Q: A patch of mostly helical surface mixes aromatic and aliphatic side chains with charged and polar ones. How does a binder cover the greasy parts while leaving the polar groups partners or water? The target is a DUF7674 domain-containing protein from Dinghuibacter, and the design is a two-helix minibinder of 94 residues.

Target sequence: MGFGPEHRMINQYEVAACLKDELPQVSRGLSPLAALDVVANIQELTDYARKMASLMNLKEVRKCMVFAEKMYGKGNKYVRDVIENVFVFSFSTLFLGDRPRRKQLQALIPLSLYSVYVRQITAP

Starting binder: DEEDEEERRYRRLIEEHLDKYREVRKRIRKKLRKELSELYEELDKYRDSDPKAYAKALDRALDEAEKVMEKYFDEMQKELRKIEEEMERAIKNA

A: Each round makes substitutions in the best design so far, and only an improvement is carried forward. All structures and binding effects here are computed, not measured.

Q: Does L62K give the binder better affinity than it starts with?

A: No, far poorer predicted affinity. Binder L62, in helix 2, rests against target I121, and the lysine variant has no reliable pose. A charge is probably hard to accommodate at this nonpolar contact.

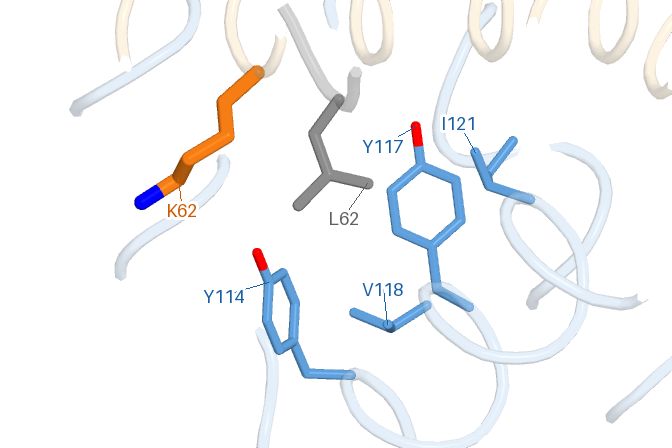
L62K overlaid on the earlier pose, with the old side chain gray, the new one orange and target Y114, Y117, V118 and I121 blue. Here and below, any dashes link polar atoms that lie close in one sampled model; the text follows the consensus of the predictions, so the two can differ.

Q: Is R33W better, worse or the same for binding?

A: About the same, as predicted. In helix 1, the arginine hydrogen-bonds to the backbone of target A123 and lies against P124, whereas tryptophan only grazes target T122. Those arginine contacts appear dispensable, but the starting design stays.

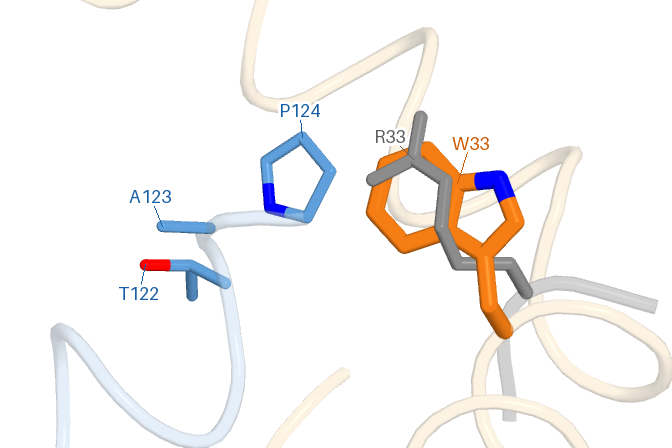
R33W beside target T122, A123 and P124.

Q: How does E7M rank against the starting design?

A: Above it in predicted binding, so it is kept. This helix 1 glutamate only brushes target Y13, and methionine finds no steady partner, so direct contacts do not explain the gain. Elsewhere, binder H17, L18 and Y21 gain packing against target A40, Y78 and Q43, respectively, while some other contacts lapse.

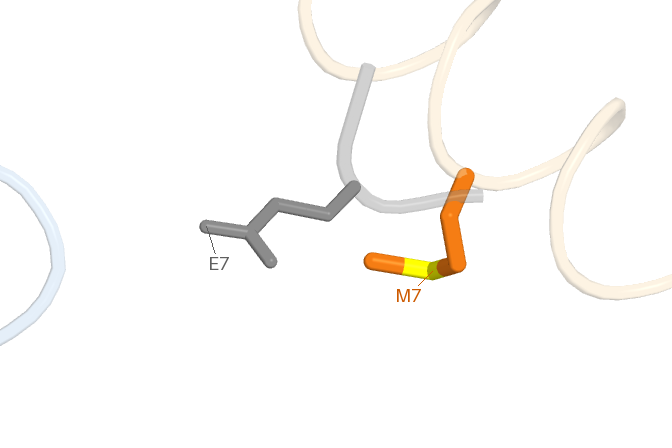
E7M with the old binder overlaid on the new pose and no target residue near enough to draw.

Q: True or false: Y54D would boost affinity.

A: False; predicted affinity falls sharply. Binder Y54, in helix 2, scarcely reaches target T122, yet the variant cannot be placed with confidence. So slight a contact explains little; aspartate may instead unsettle the binder's own helix or packing.

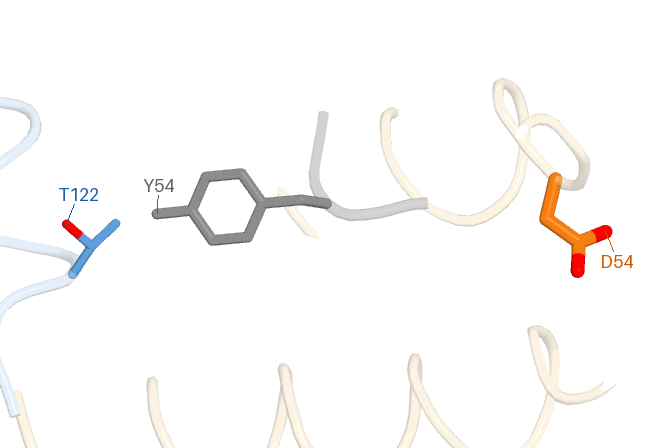
Y54D overlaid on the earlier pose, near target T122.

Q: Does E66I with I91M give better affinity than the best design so far?

A: Yes, better predicted affinity, and both helix 2 substitutions are kept. Binder E66 forms a salt bridge with target R102 and a hydrogen bond to Q106. Isoleucine trades these for packing against target F95 and R102, still touching S92. Methionine at binder 91 retains target L33 and adds L36. More nonpolar coverage plausibly helps, though neither substitution can be credited alone.

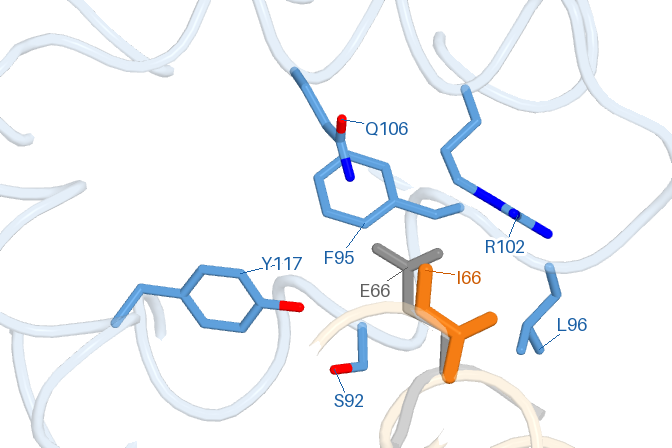
E66I among target S92, F95, R102 and Q106.

Q: Is E15Y with R25Q better, worse or the same?

A: Worse, by prediction. In helix 1, tyrosine at 15 meets target Y78 much as glutamate does. Glutamine at 25 keeps the hydrogen bond to target N85 and the contact with F89, but no longer reaches Q120. Arginine's length or charge may matter, though the tyrosine could also be responsible.

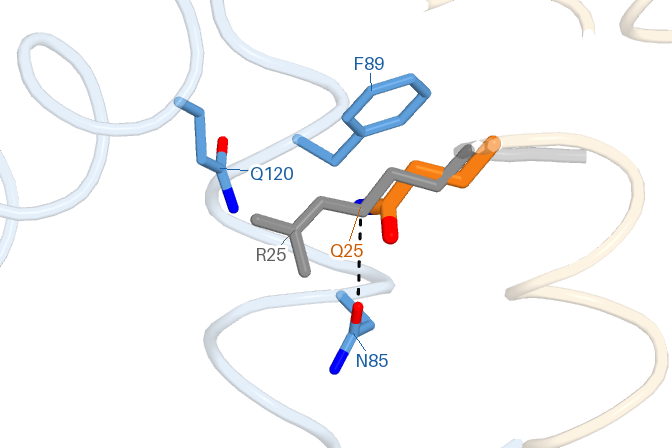
R25Q beside target N85, F89 and Q120.

Q: Where does Y40W with L58A rank?

A: Far below the best design so far in modelled binding. Binder Y40 hydrogen-bonds to the backbone of target I121; tryptophan loses that bond and touches only T122. Alanine at 58 gives up leucine's contact with target V118. Binder L62 and A65 also come off target I121, suggesting that this whole nonpolar cluster loosens.

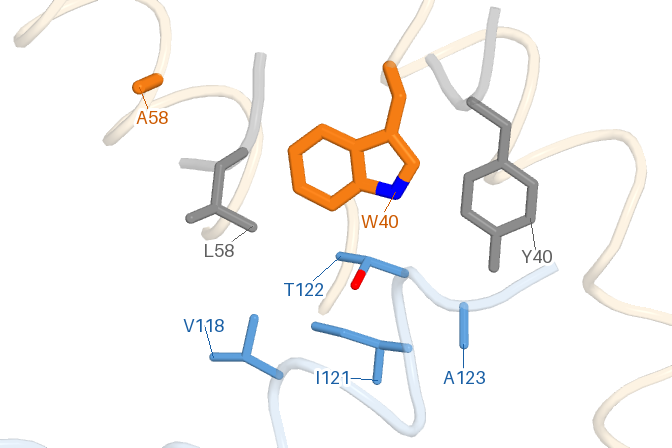
Y40W and L58A around target V118, I121, T122 and A123.

Q: True or false: I14T with R33P would raise affinity.

A: False; computed affinity drops steeply. Binder I14 touches target D37 and Y78, while threonine hydrogen-bonds to D37 and leaves Y78. Proline at 33 loses arginine's hold on target P124 and, lacking a backbone NH, may also disrupt helix 1.

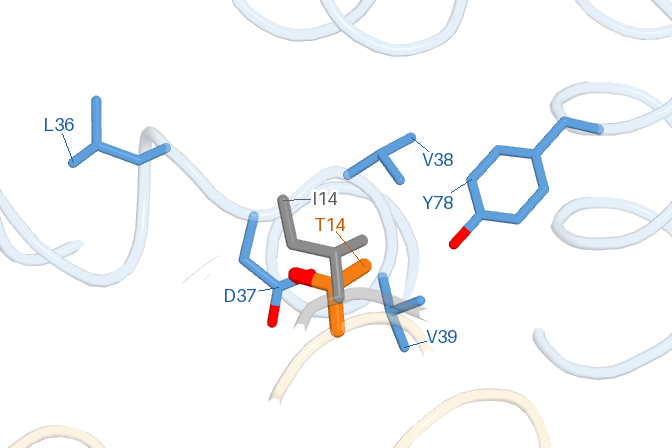
I14T near target D37, V39 and Y78.

Q: Does I14R with R22N improve affinity?

A: No, predicted affinity is far poorer, with no trustworthy pose. The pair puts a charge where binder I14 meets target Y78, and removes the salt bridge from binder R22 to target D81. Either could be costly.

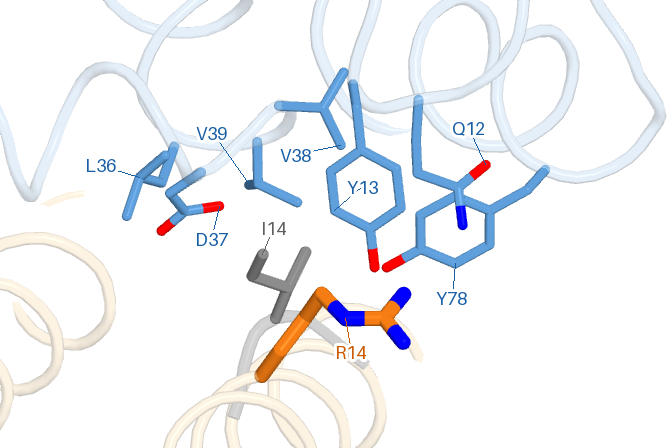
I14R overlaid on the earlier pose, near target Q12, D37 and Y78.

Q: Is L43Y with E70D better, worse or the same?

A: Worse in predicted binding. Binder L43 sits against target T122, but tyrosine makes no lasting contact, perhaps because its ring fits poorly. At binder 70, both acids touch target L96, although aspartate is less suited to a helix. The round does not separate these effects.

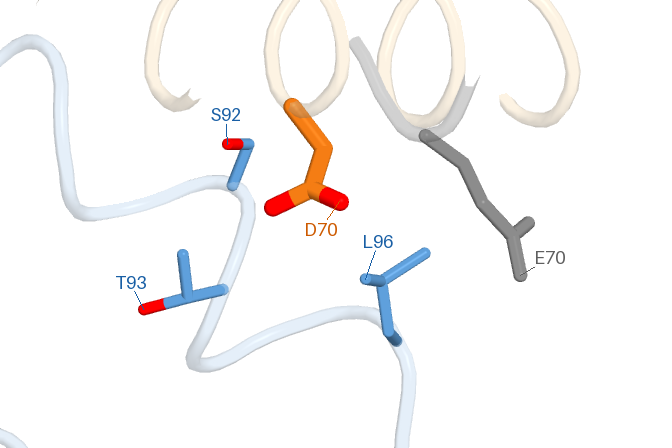
E70D near target S92, T93 and L96, with the old binder overlaid on the new pose.

Q: How should I14L with D59M be ranked?

A: Above the best design so far in predicted binding, and both are carried forward. Leucine keeps isoleucine's contacts with target D37 and Y78 and adds Q12, while nearby binder Y10 gains target Y13 and a hydrogen bond to the L36 backbone. Methionine at 59 gives up a salt bridge to target K103 and has no steady partner. Leucine may seat helix 1 better, but its contribution is not isolated.

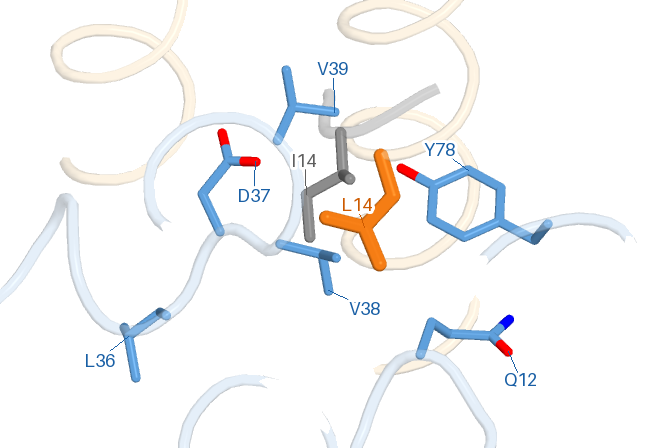
I14L among target Q12, L36, D37 and Y78.

Q: True or false: M69T with E84T would boost affinity.

A: False; expected affinity goes down. Binder 69 still touches target S92, and binder 84 swaps packing against target Q43 for a hydrogen bond. However, binder H17 and Y21 lose their packing against target A40 and Q43. Threonine, short and branched near the backbone, may support helix 2 less well.

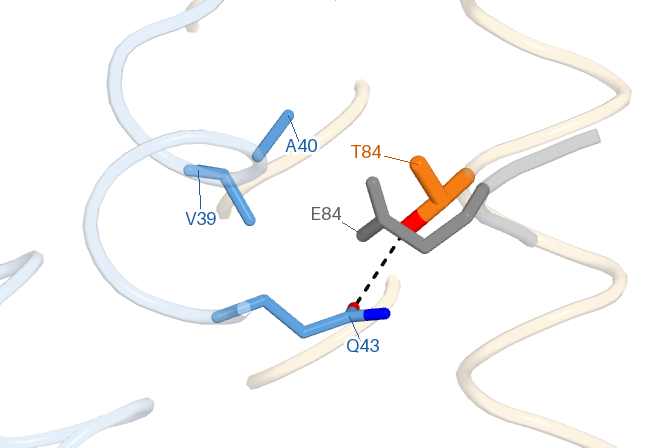
E84T beside target V39, A40 and Q43.

Q: Does Y40W with D74F give better affinity?

A: No, poorer predicted affinity. Tryptophan spreads over target I121, T122 and A123 but again lacks tyrosine's hydrogen bond to the I121 backbone. Binder 74 has no steady target contact as either residue. The tyrosine hydroxyl looks useful, although both rounds with Y40W include another substitution.

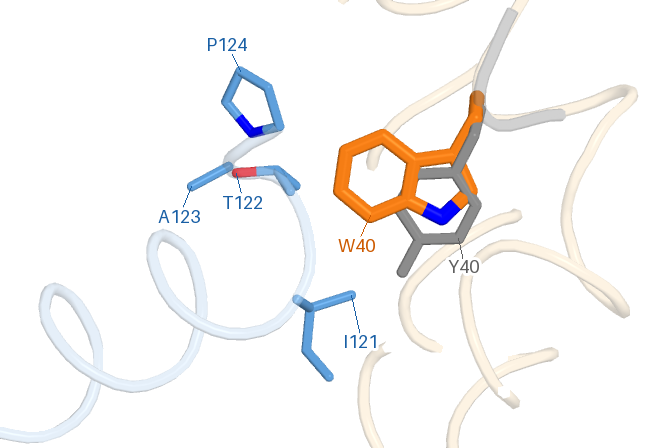
Y40W beside target I121, T122, A123 and P124.

Q: Is F73Y with R81K better, worse or the same?

A: Much the same in the prediction, so neither is kept. Either ring at binder 73 lies against target R50, T93 and L96, suggesting room for a hydroxyl but no reward. Neither arginine nor lysine at binder 81 holds on to the target.

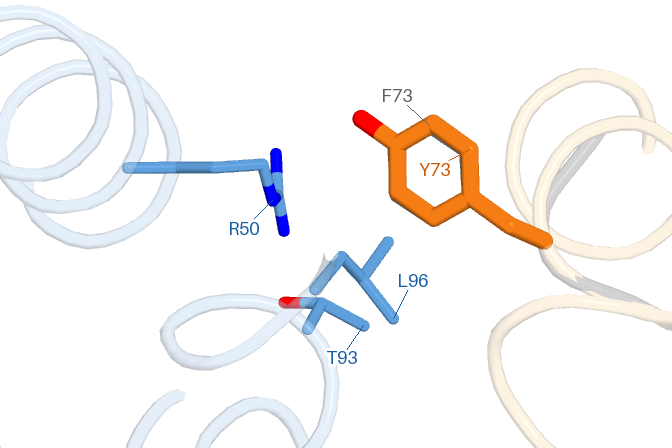
F73Y against target R50, T93 and L96.

Q: Where does Q77D rank?

A: Far below the best design so far in computed binding. Binder Q77, in helix 2, only skims target D47 and R50, and the variant has no dependable pose. Such light contacts do not explain the loss; repulsion from target D47 or a weakened helix might.

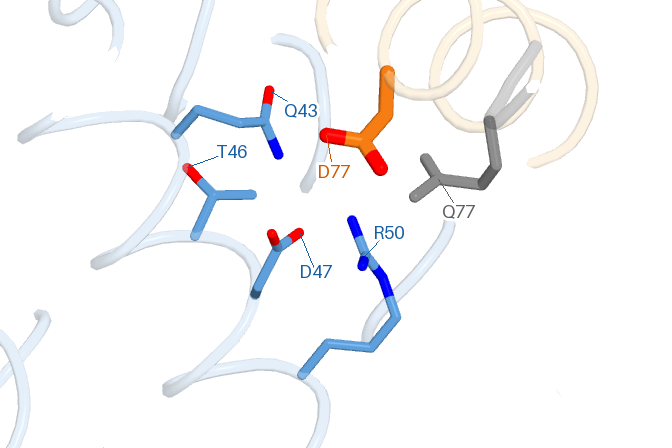
Q77D overlaid on the earlier pose, near target Q43, T46, D47 and R50.

Q: True or false: K67E with K92E would raise affinity.

A: False; predicted affinity stays about level, and the pair is set aside. Binder 67 goes from no steady contact to a salt bridge with target R102, while binder 92 touches target L33 either way. A surface salt bridge competes with water, which may be why nothing is gained.

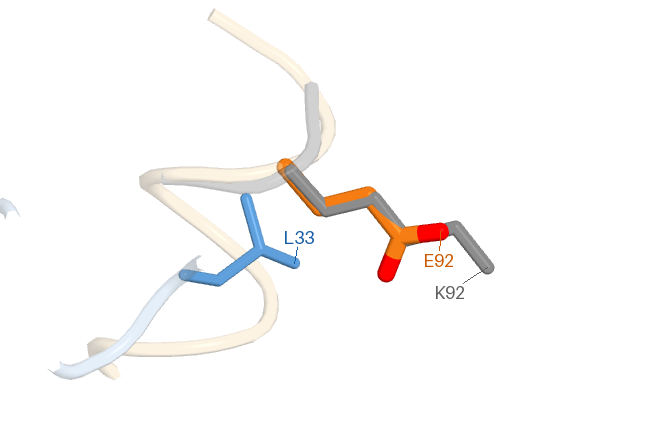
K92E next to target L33.

Q: Does E6R with F73Y improve affinity?

A: No, modelled affinity is about equal, so neither is adopted. Binder 6 has no stable target partner with either charge. Tyrosine at 73 again preserves the packing against target R50, T93 and L96, supporting the idea that either ring serves.

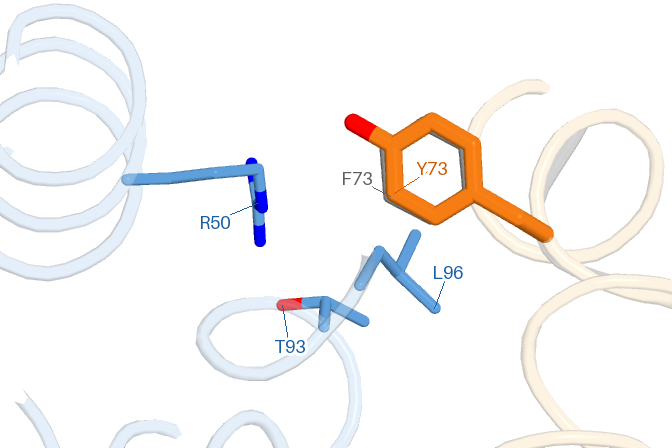
F73Y with target R50, T93 and L96.

Q: Is L14P with F73L better, worse or the same?

A: Far worse by prediction, and no convincing pose emerges. Proline probably distorts helix 1 where binder L14 meets target Q12, D37 and Y78. Leucine at 73 may also cover target R50, T93 and L96 less fully than a ring does.

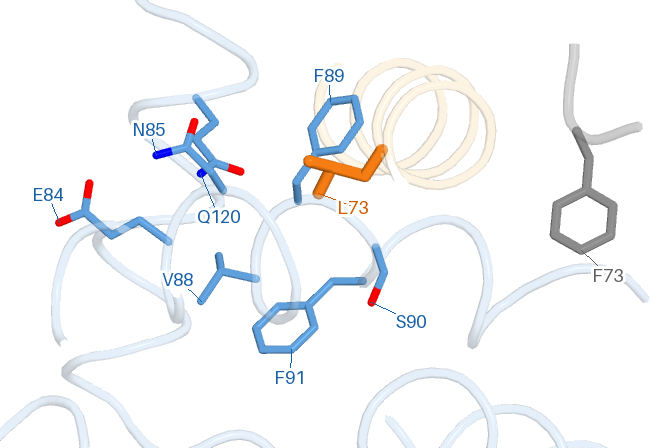
F73L overlaid on the earlier pose, with target residues including N85, V88, F89 and Q120.

Q: How does L58I with E88D rank?

A: Roughly level with the best design so far in predicted binding, so it is not kept. Isoleucine retains target V118 and adds T122. Binder E88 hydrogen-bonds to target S31 and leans on L33, which the shorter aspartate hardly reaches. The changes may offset each other, or both may matter little.

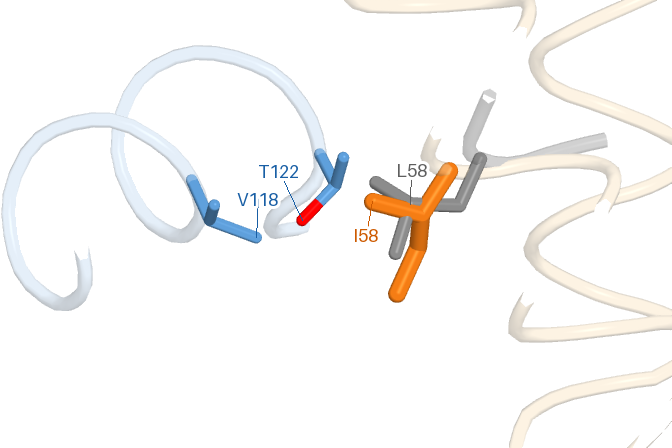
L58I beside target V118 and T122.

Q: Which design is best overall?

A: The one carrying E7M, I14L, D59M, E66I and I91M. It is predicted to bind far better than the start, with a confidently modelled interface.

Final binder: DEEDEEMRRYRRLLEEHLDKYREVRKRIRKKLRKELSELYEELDKYRDSDPKAYAKALMRALDEAIKVMEKYFDEMQKELRKIEEEMERAMKNA

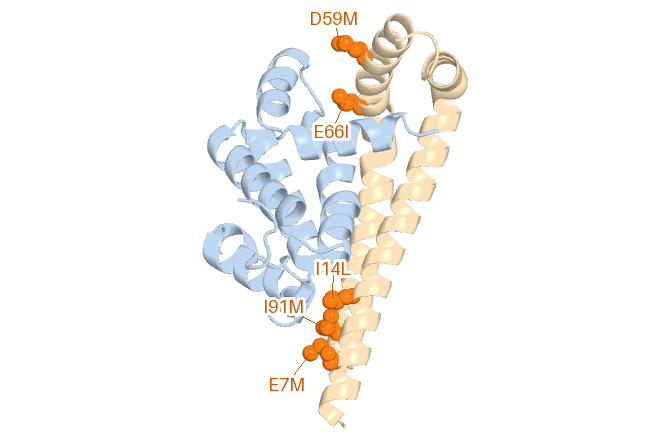
The final complex, with the target pale blue, the binder pale orange and side chains that differ from the start as orange spheres.

Q: What does this target want from a binder?

A: The predictions favor nonpolar coverage along both helices, though paired substitutions leave individual contributions uncertain. On helix 1, that means leucine at 14 against target Y78 and at 43 against target T122. On helix 2, it means aliphatic side chains at 58 and 62 for target V118 and I121, isoleucine at 66 for target F95, phenylalanine or tyrosine at 73 for target T93 and L96, and methionine at 91 for target L36. Binder M7 is also favored and touches target Y13 in the final model. Binder L18, Y21, I28 and M76 line the interface too, but are never varied.

Among polar contacts, the predictions favor keeping binder Y40 bonded to the target I121 backbone, binder R22 paired with target D81, and binder R25 across target N85, F89 and Q120. They argue against lysine at binder 62 and aspartate at binder 54 or 77, even though the latter positions hardly meet the target. Less directly, they discourage proline within the helices, tryptophan at 40, alanine at 58, threonine or arginine at 14, and threonines at 69 and 84 together.